User: How can a binder satisfy an exposed strand edge, the greasy side chains around it and the charges on a nearby helix? The target is an acyl-CoA N-acyltransferase.

Target: MSALPEILRLILGLAIYEKAPESAQATPALLKQNLFGAHPYAHTLLAFVDGKAVAIAMYFFNFSTWKGKPGLYLEDLFVEPEYRKMGIGKALFGELGRVAEVHECGRMDWSVLKWNQPSIDFYEKALGAFGMKEWEGMRLEEEGIKGLRRLRVPEATAPQ

Starting minibinder: DDDDEETEGKTTLVIFNVNTEELPYAVILNEDGKSDDAIRVKLSKKLRKEARKIKKEIMKDVQ

Folding the sequences together gives this model.
Amino acid sequence: MSALPEILRLILGLAIYEKAPESAQATPALLKQNLFGAHPYAHTLLAFVDGKAVAIAMYFFNFSTWKGKPGLYLEDLFVEPEYRKMGIGKALFGELGRVAEVHECGRMDWSVLKWNQPSIDFYEKALGAFGMKEWEGMRLEEEGIKGLRRLRVPEATAPQ
Amino acid sequence: DDDDEETEGKTTLVIFNVNTEELPYAVILNEDGKSDDAIRVKLSKKLRKEARKIKKEIMKDVQ
Repeated sequence: MSALPEILRLILGLAIYEKAPESAQATPALLKQNLFGAHPYAHTLLAFVDGKAVAIAMYFFNFSTWKGKPGLYLEDLFVEPEYRKMGIGKALFGELGRVAEVHECGRMDWSVLKWNQPSIDFYEKALGAFGMKEWEGMRLEEEGIKGLRRLRVPEATAPQ
Repeated sequence: DDDDEETEGKTTLVIFNVNTEELPYAVILNEDGKSDDAIRVKLSKKLRKEARKIKKEIMKDVQ
């Protein structure tokens, strides 16, 4: 059992649950580079039952300028279907809460698909979270990021 | 050893962060698994040994 294959398996499980398996494009090489390299972009919690990895939470730190404090952003949380309703999700959120407190985070944020009412109910009723109805998420994907090149100030031509 | 009976008939969840040096810890899940009564426990000597073994084994491919 190795970390990279288990992380990939659980990420794919989440993508299938979210009805977007083709969106799971991570590879072992990308995960090794971006999670375990010199500049890890996210942190990963793994949860085990009987030596088997059955759940994952992937998170990173952001910043709240209004609070002047770090925040914790939960990118992924997934529990294998056979292990649901055993309190594993709550245990993972408990650990995320501990991490947030140790780092003096002023908030914890995540996104949820709007059709996923069971998860929304859990977040609101069990965790006391609330939806941020006044905000809209915006995204540029890879080609959109490249398109921003048109807005950059041209560099001076270097002498030959 | 001294905590084996405390965990019989219950499921032990071991959680650790693969990106830090923090030690793993265990959570005991209730027997039927239908309750949200998951209980964080101090690691017994046996559970600490098991959790460290799991972390050492799984981390081999990212060293």

Model: The starting design pairs its first strand with that edge and packs its second strand, second helix and loops around it. All structures and binding changes here are computed, not measured.

User: Does Val14Phe/Asp36Thr in the binder loosen its hold?

Model: No, the predicted hold is firmer, making this the running best. Strand position 14 keeps its backbone hydrogen bond to target Phe48, while loop position 36 loses its salt bridge to target Lys90. These contacts don't explain the gain.

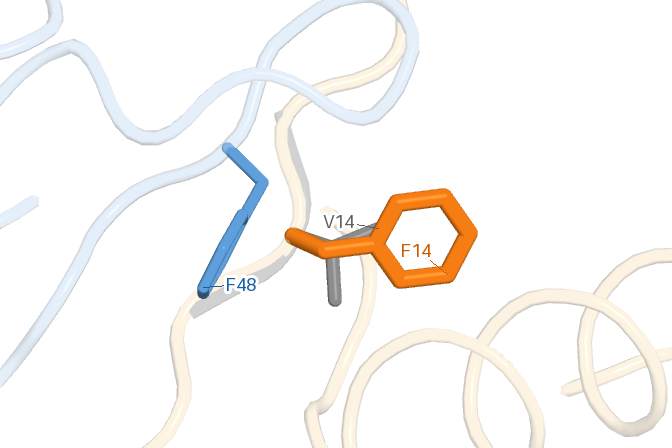
Val14Phe beside target Phe48, with the old side chain gray, the new orange and the target blue. In every panel, a dashed line is a polar contact in that particular model; some don't hold up in repeat predictions, and the text doesn't count them.

User: Does Ile54Met/Ile58Leu outperform the running best?

Model: No, it underperforms in the model and is dropped. Both helix positions still touch target Phe48, but Leu58 trades target Met1 and Glu6 for Leu46. Hydrophobicity is preserved, so shape may matter.

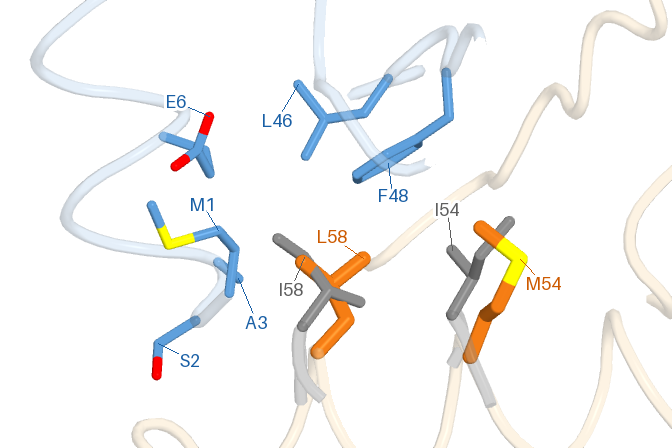
Ile54Met/Ile58Leu near target Met1, Glu6, Leu46 and Phe48.

User: Is Thr12Ile/Val18Leu an improvement?

Model: Yes, a predicted improvement, and both replacements carry forward. Strand residue 12 still only grazes the target. Loop residue Leu18 keeps valine's contacts with target Phe36, Thr44 and Leu46, perhaps filling that space better, though its contribution isn't isolated.

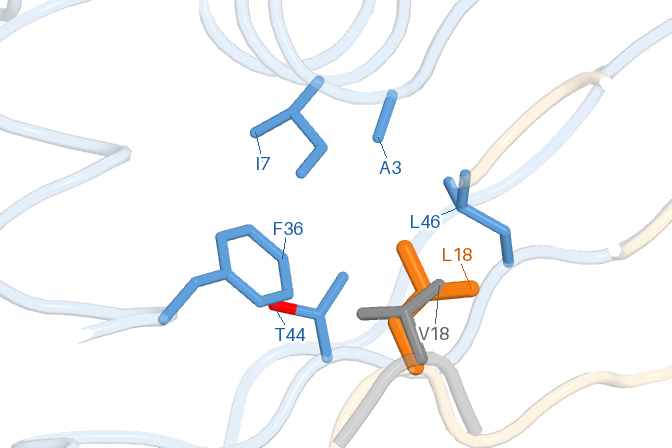
Val18Leu among target Phe36, Thr44 and Leu46.

User: Does Ile54Leu/Asp61Trp weaken the hold?

Model: Yes, the modelled hold weakens, so neither stays. Leu54 still meets target Phe48. In the binder's tail, tryptophan reaches target Phe36 but loses aspartate's hydrogen bonds to Ser2 and the backbone of Ala3 and Leu4, probably a poor exchange.

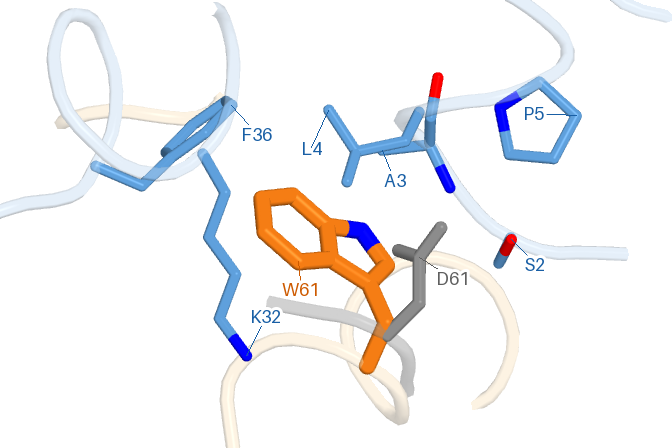
Asp61Trp beside target Ser2, Ala3, Leu4 and Phe36.

User: Does Val27Tyr/Thr36Asp beat the running best?

Model: Yes, it is predicted to bind better and takes over. On the second strand, Tyr27 rests against target Ala91, which valine only brushed. Thr36 touches target Lys90 in the preceding design, but the restored aspartate adds a salt bridge there, contact with Lys85 and a backbone hydrogen bond to Gly87.

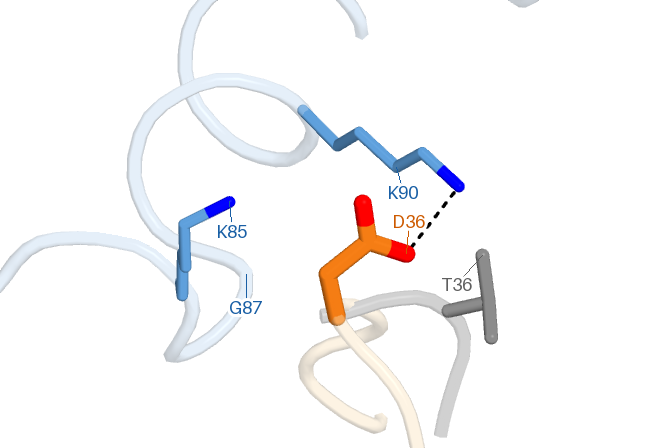
Thr36Asp near target Lys85, Gly87 and Lys90, with the old binder overlaid on the new pose.

User: Does Asn17Asp/Asp36Asn improve binding?

Model: No, computed binding is about level, so the running best stands. Strand residue 17 loses its hydrogen bond to target Tyr59, and residue 36 its salt bridge. A new hydrogen bond from binder Tyr27 to target Glu95 may partly compensate.

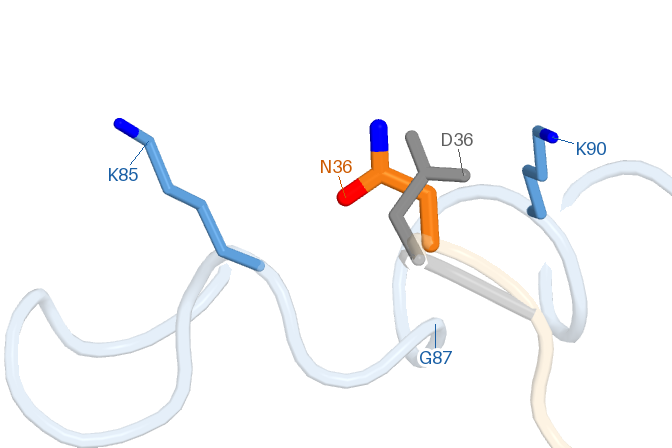
Asp36Asn beside target Lys85, Gly87 and Lys90.

User: Does Leu29Ala/Glu57Tyr reduce the hold?

Model: Yes, the predicted hold is reduced, and the variant is set aside. Shortening loop residue 29 gives up target Val49 and Ile88, plausibly uncovering a greasy patch. Helix residue Tyr57 adds packing against target Met1, apparently without making up the difference.

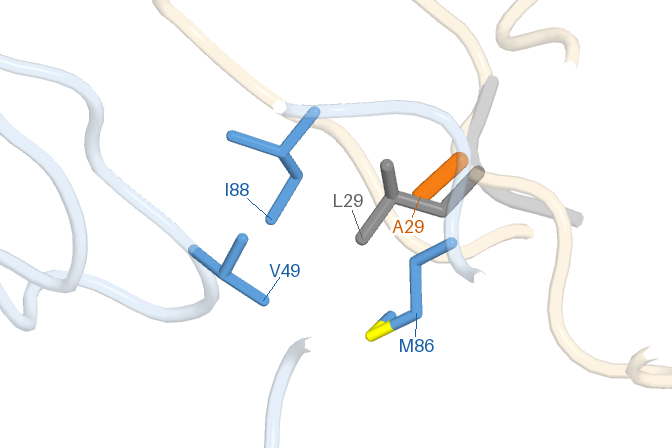
Leu29Ala near target Val49, Met86 and Ile88.

User: Does Phe16Tyr/Leu47Gln outperform the running best?

Model: No, they perform alike in the model, so neither replacement is kept. Either ring at strand position 16 lies against target Phe48, with the backbone bonded to Leu46. Helix position 47 makes no lasting target contact either way.

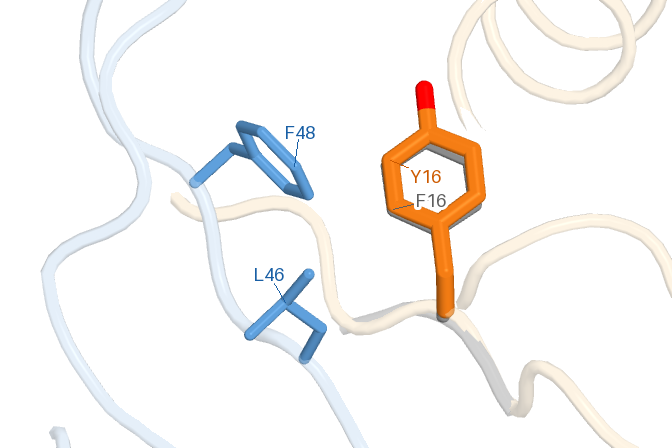
Phe16Tyr beside target Leu46 and Phe48.

User: Is Leu13Phe/Tyr25Ser an improvement?

Model: Yes, predicted binding improves, and both carry forward. On the first strand, Phe13 keeps target Val49 and Ile88 and exchanges Ala47 for Ala91. On the second, Ser25 replaces packing against target Glu95 and Arg98 with a hydrogen bond to Glu95, and binder Tyr27 forms another. Either hydrophobic filling or polar pairing could be responsible.

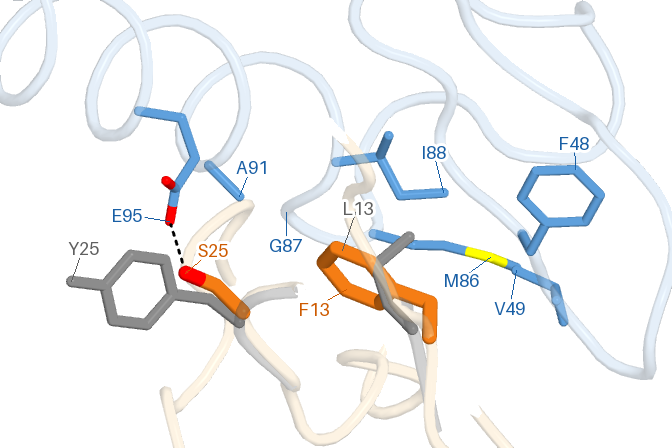
Leu13Phe/Tyr25Ser among target Val49, Ile88, Ala91 and Glu95.

User: Does Glu21Asn/Ile58Leu loosen the hold?

Model: No, the computed hold is essentially unaffected, and the running best stays. Loop residue 21 has no stable target contact before or after. Leu58 again gains target Leu46, losing Met1 and Glu6. Its tolerance here suggests that the earlier setback involved Met54 or the different surrounding sequence.

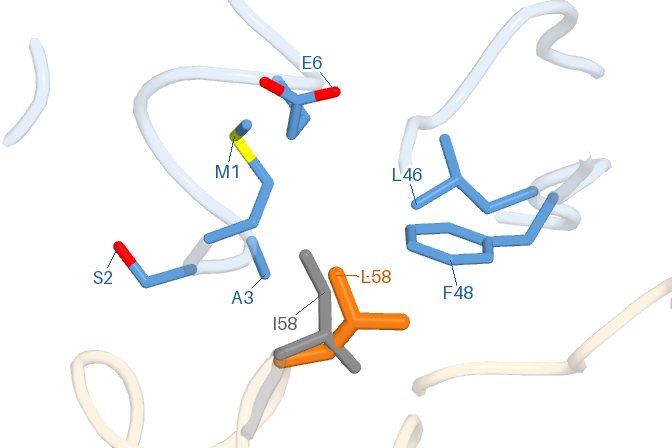
Ile58Leu near target Met1, Glu6, Leu46 and Phe48.

User: Does Phe14Val/Asp36Trp surpass the running best?

Model: No, it is predicted to underperform and is discarded. Val14 keeps the backbone bond. Trp36 reaches target Phe122 but abandons Gly87 and Lys90. Other variants lose that salt bridge without falling behind, so tryptophan's bulk or the removal of Phe14 may matter more.

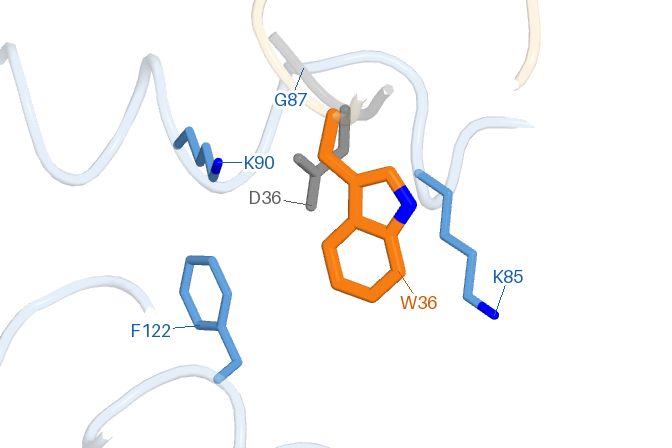
Asp36Trp with target Lys85, Gly87, Lys90 and Phe122.

User: Does Ile58Val/Val62Ile improve binding?

Model: No, modelled binding is neither better nor worse, so nothing is adopted. The smaller Val58 loses target Met1, Ser2 and Glu6 but retains Ala3 and Phe48, which may suffice. Tail residue 62 still touches target Ala3, Leu4 and Phe36.

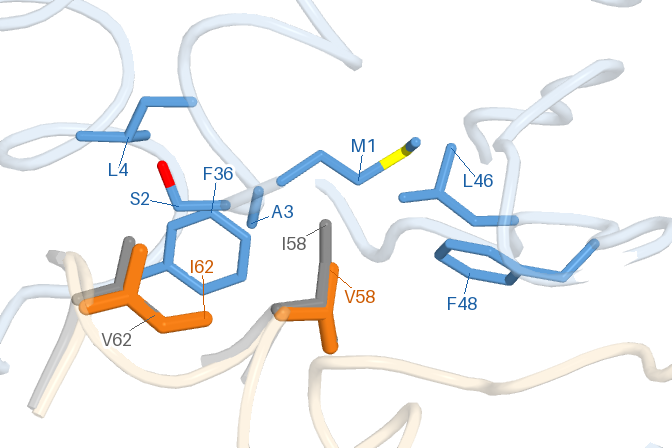
Ile58Val/Val62Ile near target Ala3, Leu4, Phe36 and Phe48.

User: Does Phe14Met/Val62Leu weaken the hold?

Model: No, the expected hold is much the same, and the running best remains. Met14 preserves the bond to target Phe48, which uses only backbone atoms, and Leu62 covers the same target residues as valine.

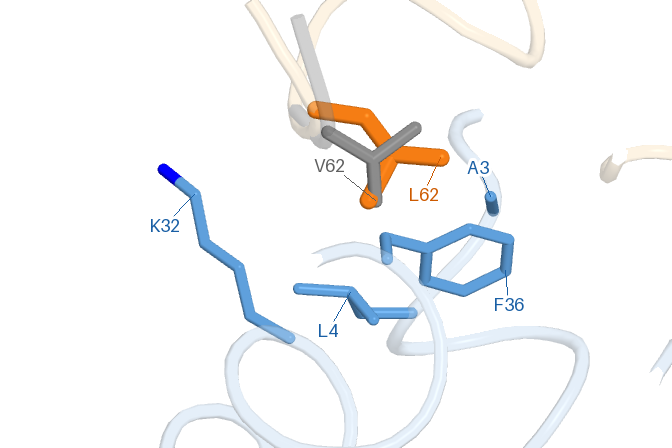
Val62Leu beside target Ala3, Leu4 and Phe36.

User: Does Leu18His/Asp61Ile outperform the running best?

Model: No, it underperforms in the prediction and is dropped. The more polar His18 keeps target Phe36 but loses Thr44 and Leu46. Ile61 touches target Ile7 and Phe36, and its side chain cannot accept the hydrogen bonds that aspartate does. Either loss could hurt.

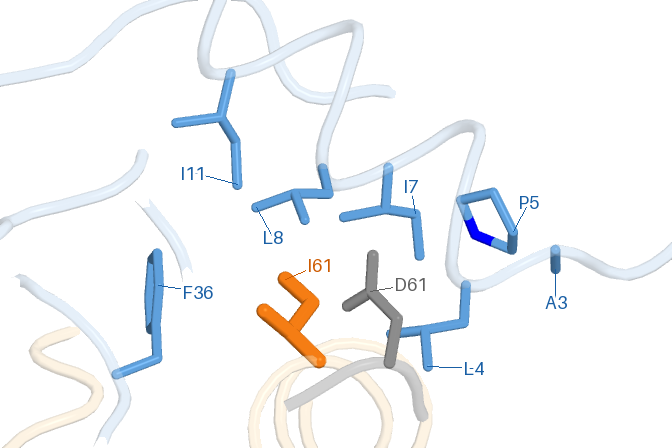
Asp61Ile near target Ala3, Leu4, Ile7 and Phe36.

User: Is Phe16Tyr/Asn19His an improvement?

Model: No, predicted binding is similar, so neither is retained. Tyr16 again mimics phenylalanine. Loop residue His19 preserves hydrogen bonds to the backbone of target Leu35 and Thr44 and adds packing, including against Phe36, with no evident net benefit.

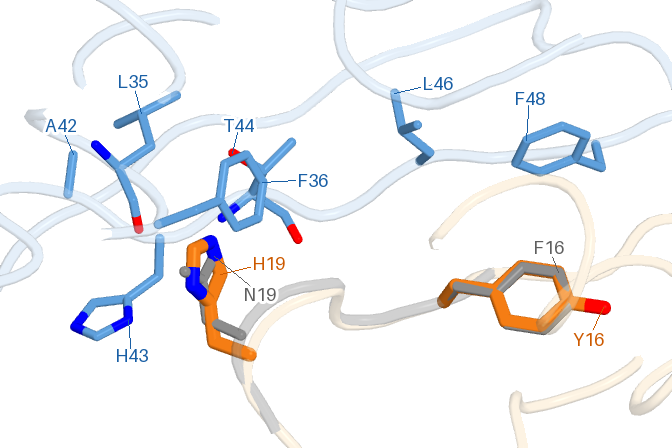
Phe16Tyr/Asn19His among target Leu35, Phe36, Thr44 and Phe48.

User: Does Thr11Lys/Val62Ile reduce the hold?

Model: No, the modelled hold is about unchanged, and the running best stands. Loop residue 11, previously just skimming the target, now contacts its Val49 and forms a salt bridge with Asp50. Ile62 keeps valine's partners. The cost of stripping water from the charges may offset their attraction.

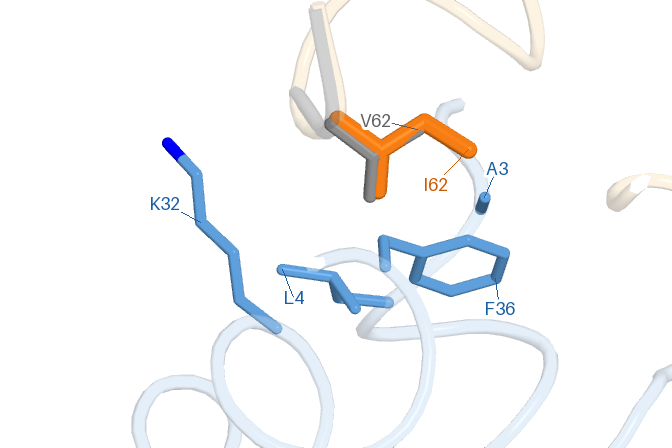
Val62Ile beside target Ala3, Leu4 and Phe36.

User: Which design is best overall?

Model: The one reached with Leu13Phe/Tyr25Ser, which is predicted to bind far better than the start. Altogether it carries Thr12Ile/Leu13Phe/Val14Phe/Val18Leu/Tyr25Ser/Val27Tyr, with Asp36 restored.

Its sequence: DDDDEETEGKTIFFIFNLNTEELPSAYILNEDGKSDDAIRVKLSKKLRKEARKIKKEIMKDVQ

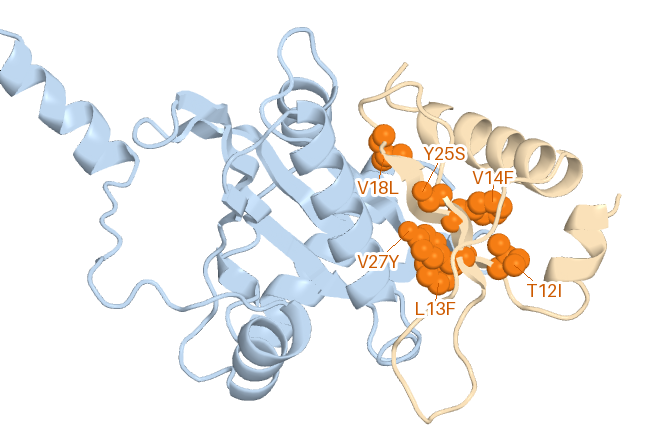
The final complex, with the target pale blue, the binder pale orange and side chains that differ from the start as orange spheres.

User: What does this target want from a binder?

Model: The predictions favor backbone pairing through binder positions 14, 16 and 18, surrounded by hydrophobic side chains: Phe13, Ile15, an aromatic at 16, Leu18 and Leu29, with phenylalanine or methionine at 14. Binder Ile54 and aliphatic residues at 58 and 62 cover target Phe48, Phe36 and the N-terminal segment.

They also favor polar partners: binder Asp61 for the target's N-terminal backbone, asparagine or histidine at 19 for its Leu35 and Thr44 backbone, hydroxyls at 25 and 27 for its Glu95 and, less strictly, Asp36 for its Lys90.

They argue against hydrophobic residues at 61, histidine at 18, alanine at 29, tryptophan at 36, and methionine or leucine at 54. Because the replacements come in pairs, each of these preferences remains an inference.